# A minibinder for a putative pre-16S rRNA nuclease

Our target was a putative pre-16S rRNA nuclease from Bacteroidota, possibly a single domain of it: MSRILAIDYGKKRTGLAVTDPFGMIAFGLKTVKTSELMIFLNSYLYKERVKTLIVGDPKKWKNQYFDLEKDIQTFIKNFRSIFEKIPVVRVDERFTSKIAKDSITYIKLKKKYRKNKALIDEISAVLILQDYLG

We started from this 87-residue helical binder: DEEIIKKMIRVVQKLRKKLKEYGLSREEIKVASWIVDYLFKDAKTVEKLGESLEEAIEKVKKVLSKSLSEEQIKELRKELLEELFKQ

This is the structural model for those sequences.
Amino acid sequence: MSRILAIDYGKKRTGLAVTDPFGMIAFGLKTVKTSELMIFLNSYLYKERVKTLIVGDPKKWKNQYFDLEKDIQTFIKNFRSIFEKIPVVRVDERFTSKIAKDSITYIKLKKKYRKNKALIDEISAVLILQDYLG
Amino acid sequence: DEEIIKKMIRVVQKLRKKLKEYGLSREEIKVASWIVDYLFKDAKTVEKLGESLEEAIEKVKKVLSKSLSEEQIKELRKELLEELFKQ
């Protein structure tokens, strides 16, 4: 039994999602400061069995995408050097898309989550993970 | 709790199957699945799962109102609640 972990890597914040131990359904896990992502992952992967890390591919144009992708590749290199047996898979974020984000925003009207960027990042990681799961 | 997770899995799988039968797109099914997953995440008892499922069905109805008839929502609710309380 192994979980699948997904991240929505951002410049300041990274949203995380994880499956159940059977690898079947996706839950939001947490949003962390990107500077603390490896600390969090070291602690989490010590406690929980994870067979695959999913990293979103933002597929944006221009300067901000290039810088972010460089940071993502550096993270993946560092992650792989520590967790050599956990493969990293990239998932196209374009199809986790505006319809899903609009629906999420609509649902959050019940609570004051509309302005909670950490929760939005967490949800984005869930959508990335759901896309991987099919 | 493993039994609670198994119930969650069965309900989510039934949801996806029913929505596919109703002709919803892959993206619409992902949104509905996410709503149910999100509302299930903190449930620790079957009673709490039932409450979360009722809330999830109402949100799915609102979000996918153009894609689901009132009769389809009624059937969906019935079948998901039956799946949840089935052993």
């Amino acid at each position: 039994m192994s979980r699948i972990l997904a991240i929505d890597y951002g410049k300041k914040r990274t949203g995380l999602a994880v499956t159940d131990p059977f690898g079947m359904i996706a839950f939001g896990l947490k949003t962390v400061k990107t500077s603390e992502l490896m600390i969090f992952l070291n602690s989490y992967l010590y406690k929980e069995r994870v067979k695959t890390l999913i990293v979103g591919d933002p597929k944006k144009w221009k300067n901000q995408y290039f810088d972010l992708e460089k940071d993502i590749q550096t993270f993946i290199k560092n992650f792989r050097s520590i967790f050599e047996k956990i493969p990293v898979v990239r998932v196209d974020e374009r199809f986790t898309s505006k319809i899903a984000k609009d629906s999420i925003t609509y649902i959050k009207l019940k609570k004051k989550y509309r302005k909670n960027k950490a929760l939005i990042d967490e949800i984005s990681a869930v959508l990335i993970l759901q896309d991987y799961l099919g | 709790d493993e039994e609670i997770i198994k119930k969650m899995i069965r309900v989510v799988q039934k949801l996806r199957k029913k929505l596919k039968e109703y002709g919803l797109s892959r993206e619409e099914i992902k949104v509905a699945s996410w709503i149910v997953d999100y509302l299930f995440k903190d449930a620790k008892t079957v009673e709490k799962l039932g409450e979360s499922l009722e809330e999830a069905i109402e949100k799915v109805k609102k979000v996918l109102s153009k894609s689901l008839s009132e009769e389809q929502i009624k059937e969906l609710r019935k079948e998901l609640l039956e799946e949840l309380f089935k052993q």

Binder helix 1 lay against the target's loop from D20 to I25. Helix 2 reached the target's strand residue F27 and a helical surface including I107, I123, V126, Q130 and D131, while helix 3 met Y106 and I107. Every structure and binding outcome here came from computation, not experiment.

## Helices 1 and 2

We begin with R16->Y, at a helix 1 arginine that had no steady contact with the target. This variant, modelled in complex, was seemingly a weaker binder than the starting design. It could not be placed on the target with confidence, so the contacts offered no explanation.

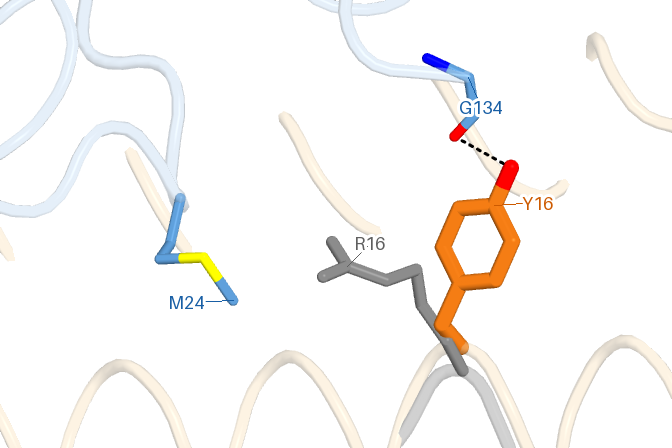
Binder substitution R16->Y near target M24 and G134, with the old side chain gray, the new one orange and target residues blue. Each close-up shows one of several predicted models, with close polar atoms joined by dashes; a bond that most other predictions lack is treated as absent in the text.

Next came D37->E in helix 2, where the aspartate hydrogen-bonded to target Q130. Against the same baseline, predicted affinity rose greatly, and this candidate became the current lead. The glutamate kept that bond, packed on target A26 and hydrogen-bonded to its backbone. Its extra methylene probably helped it reach the strand.

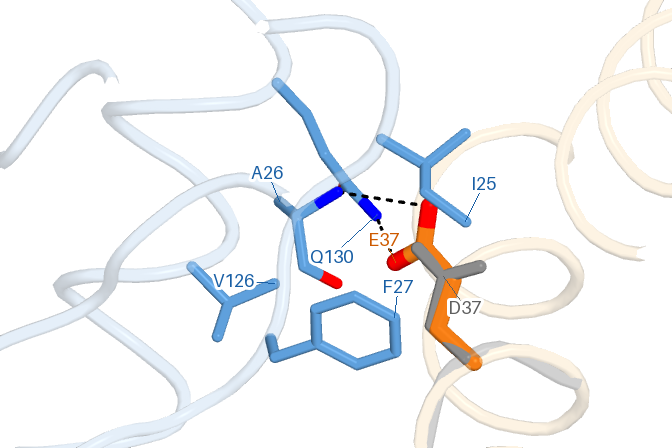
Binder D37->E with target A26, F27 and Q130.

I5->Q replaced a helix 1 isoleucine that packed on target D20, P21 and F22. Introducing it sharply lowered the computed affinity. The glutamine only grazed P21, which suggested that a flexible, polar side chain was a poor substitute for a hydrophobic one against the proline and phenylalanine rings.

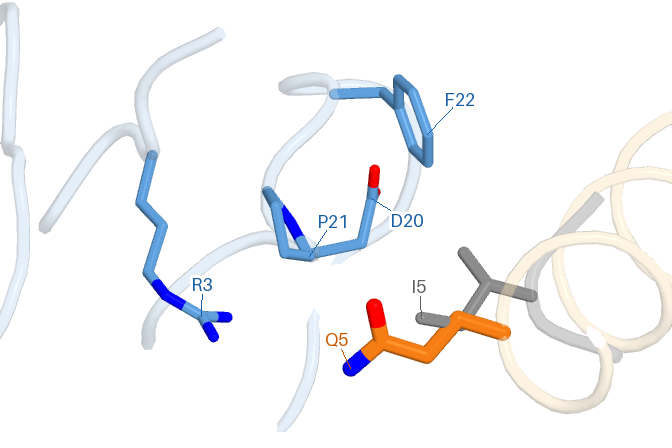
Binder I5->Q with target D20, P21 and F22.

E2->D shortened a side chain that rested against target F22. The modelled variant was seemingly no different as a binder. The aspartate still touched F22, so the extra length was apparently unnecessary.

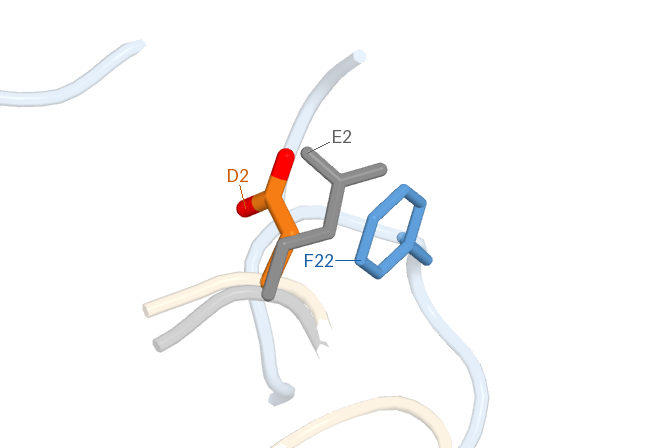
Binder E2->D beside target F22.

## The periphery and the F22 loop

L64->H altered a helix 3 leucine with no lasting target contact. With the current lead as the baseline, it raised predicted affinity, and H64 was carried forward alongside E37. The histidine made no steady contact either, and binder E27 stopped packing on target I99. Any benefit was presumably indirect, since the contacts did not account for it.

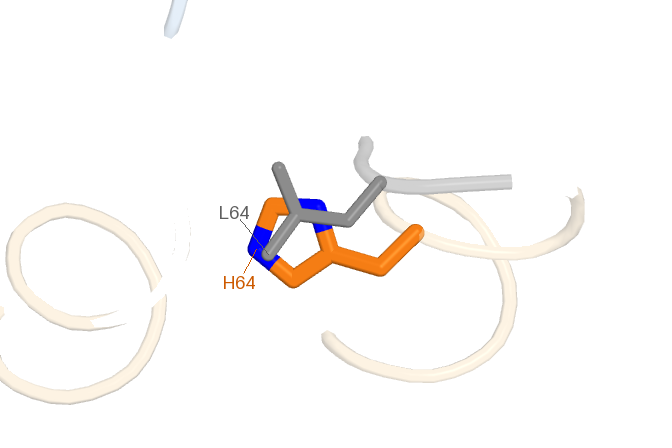
Binder L64->H, with no target residue close enough to draw.

V11->T added a hydroxyl at a helix 1 position that did not engage the target. Introducing it left the expected affinity about where it was. The threonine, similar in shape to valine, also stayed clear of the target, although binder R26 lost a hydrogen bond to the backbone of target D131.

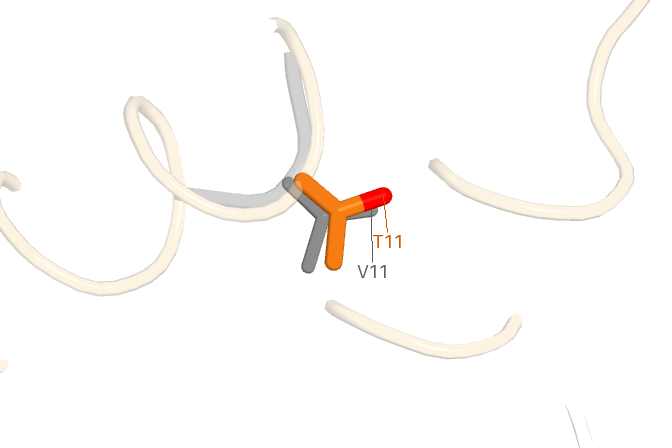
Binder V11->T, with no target residue within drawing range.

I9->E changed a helix 1 isoleucine that sat against target D20, F22, M24 and I25. In the model, this variant was seemingly a far weaker binder, and no reliable binding arrangement emerged. Burying a carboxylate among hydrophobic residues, close to the acidic D20, was probably too costly.

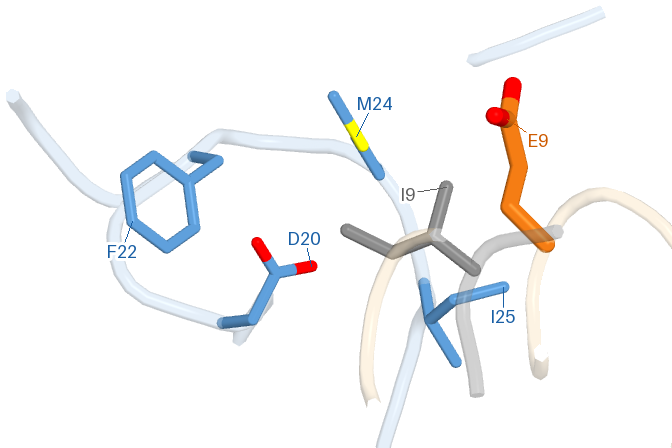
Binder I9->E with target D20, F22, M24 and I25.

## The strand and the I107 edge

E37->T revisited the glutamate that packed on target A26 and hydrogen-bonded to both its backbone and Q130. Relative to the current lead, predicted affinity rose, and T37 joined H64 in the new lead.

The threonine gave up Q130 but kept the A26 contacts and added packing on target F27. Binder K30 now packed on target Q130 and bonded to it through the backbone, binder K41 formed a salt bridge with target E122, and binder R26 lost its bond to the target's D131 backbone. Since a short side chain served here, length alone could not explain the glutamate's earlier gain. What both offered over aspartate was engagement of A26, and threonine's methyl group plausibly suited F27 as well.

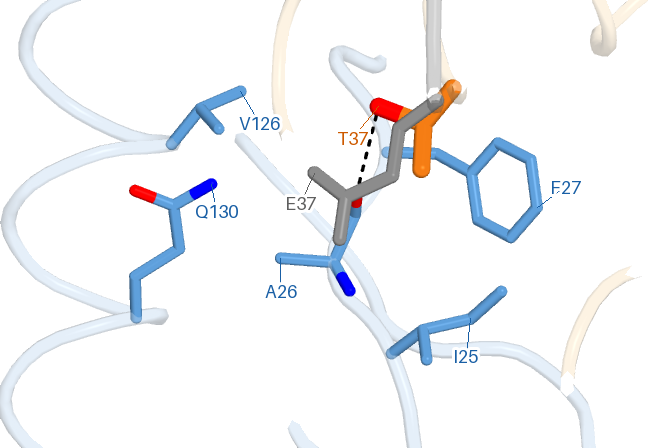
Binder E37->T with target A26, F27 and Q130.

K59->R replaced a helix 3 lysine that packed on target I107 and hydrogen-bonded to its backbone. Introducing it kept the computed affinity much the same. The arginine preserved those contacts and also bonded to the backbone of target K108, while binder E27 regained packing on target I99. Either long, basic side chain apparently sufficed.

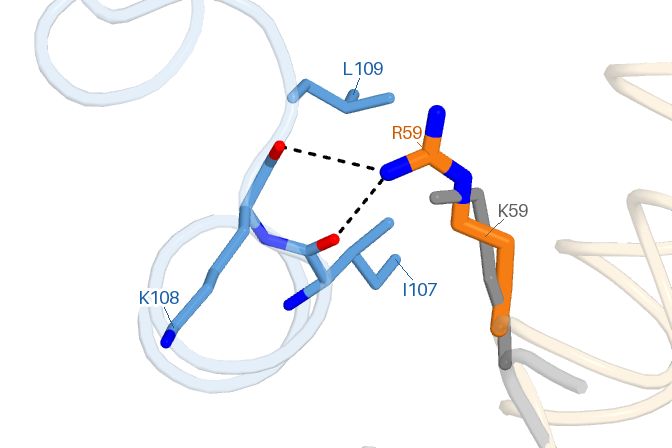
Binder K59->R with target I107, K108 and L109.

## The rim of the interface

E2->R reversed the charge of the residue lying against target F22. Modelled with the target, the variant seemed to bind about as well as the current lead. The arginine packed on F22 too, and binder E27 again met target I99. With glutamate, aspartate and arginine all accepted, charge seemed unimportant at position 2.

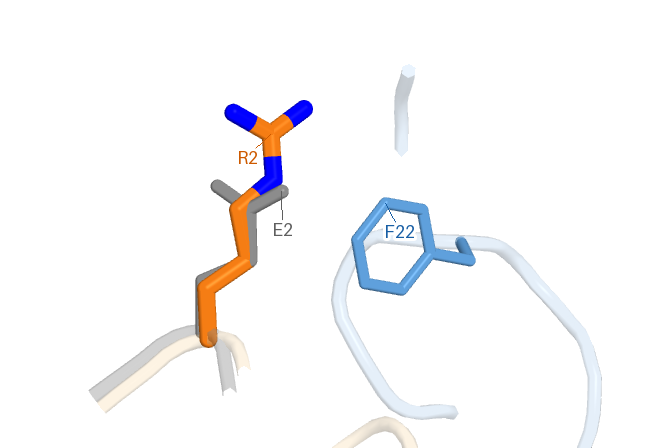
Binder E2->R beside target F22.

K66->E reversed a charge in helix 3, where the lysine had no steady partner on the target. Predicted affinity stayed at baseline. The glutamate found no partner either, which probably explained the tolerance. Elsewhere, binder E27 packed on target I99, and binder K41 lost its salt bridge to target E122.

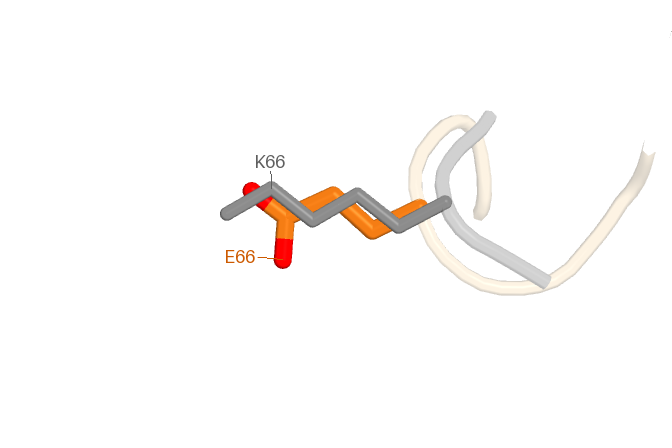
Binder K66->E, with no target residue near enough to show.

E27->G removed a helix 2 side chain that only brushed target I99 in the current lead. Introducing it left the modelled affinity essentially unchanged. The glycine made no steady contact, and binder V31 gained packing on target S103. The binder lost K30's packing on target D131, K59's packing on target I107 and K41's salt bridge, suggesting that these contacts had some slack.

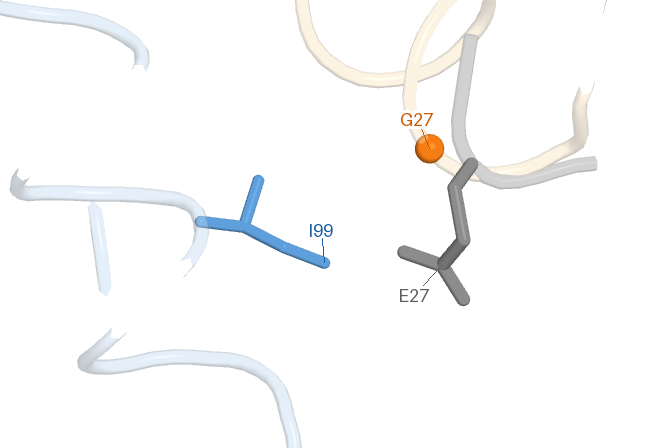
Binder E27->G near target I99.

E27->S put a small polar residue in place of that glutamate at the fringe of target I99. The modelled variant was seemingly neither stronger nor weaker. The serine also just grazed I99, so little was probably at stake there, though binder W34 stopped packing on target S103.

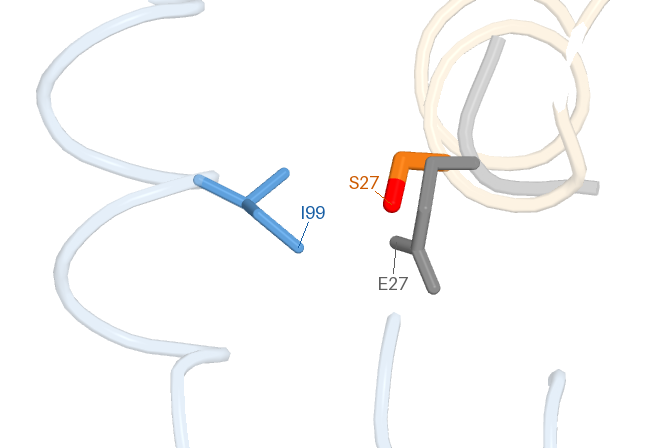
Binder E27->S near target I99.

S33->T added a methyl group to a helix 2 serine in faint contact with target Q130. Against the current lead, predicted affinity held level. The threonine packed on Q130 and binder E27 on target I99, but binder T37 lost its packing on target A26. The gains and the loss may have cancelled.

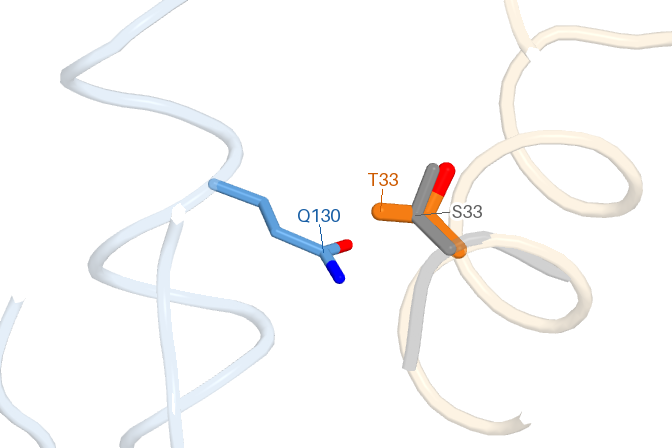
Binder S33->T beside target Q130.

I9->V trimmed the isoleucine nestled among target D20, F22, M24 and I25. Introducing it preserved the expected affinity. The valine lost F22 but held the others, and binder I5 lost target D20. Set beside the glutamate result, this suggested that hydrophobic character mattered more than exact size.

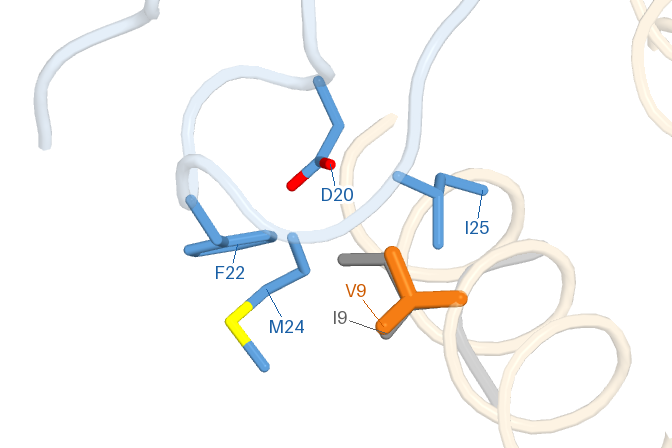
Binder I9->V with target D20, F22, M24 and I25.

E27->K swapped the charge of the glutamate that skimmed target I99. This variant, too, was modelled as a comparable binder. The lysine packed on I99, while binder K30 lost packing on target D131. Glycine, serine and lysine all matched glutamate, so position 27 apparently contributed little.

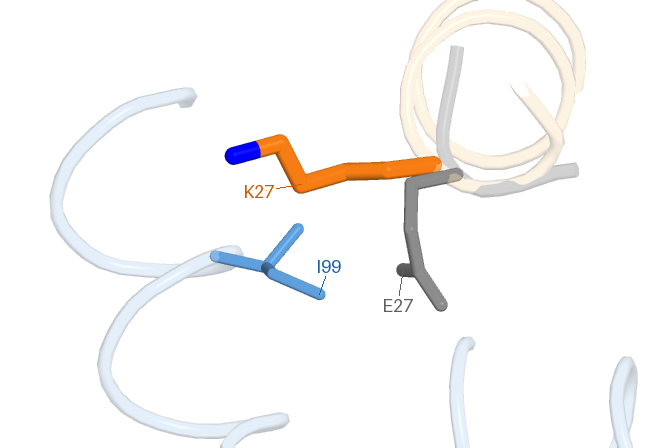
Binder E27->K near target I99.

## The interface as a whole

The best design differed from the start by D37->T and L64->H. It had a confidently modelled interface and was predicted to bind far more strongly: DEEIIKKMIRVVQKLRKKLKEYGLSREEIKVASWIVTYLFKDAKTVEKLGESLEEAIEKVKKVHSKSLSEEQIKELRKELLEELFKQ

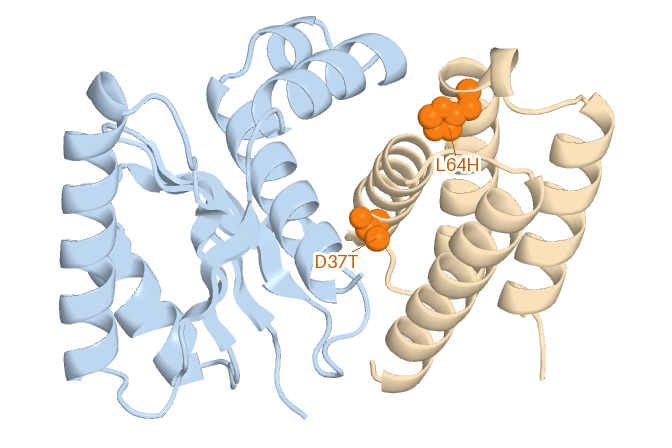
The final complex, with the target pale blue, the binder pale orange and the side chains that differ from the start as orange spheres.

So what did this target want? The predictions favored hydrophobic side chains at binder positions 5 and 9, against the target's D20 to I25 loop: isoleucine at 5, and isoleucine or valine at 9. At 37 they favored a residue that could pack on target A26 and hydrogen-bond to its backbone, with threonine ahead of glutamate and both ahead of aspartate. Lysine or arginine served at 59, beside target I107, and histidine was preferred to leucine at 64 for unclear reasons.

Binder W34 lay against target S103, I107, I123 and V126, and binder R26, K30 and K41 paired with the target's acidic D131 or E122, but substitutions at those positions were never tried. Positions 2, 11, 27, 33 and 66 tolerated what they were given.

The predictions argued against glutamine at 5, glutamate at 9 and tyrosine at 16, where the arginine hydrogen-bonded to the backbone of target G134 in the final model. Above all, they favored keeping the contact with the F22 loop hydrophobic while engaging the target's strand at A26 and F27.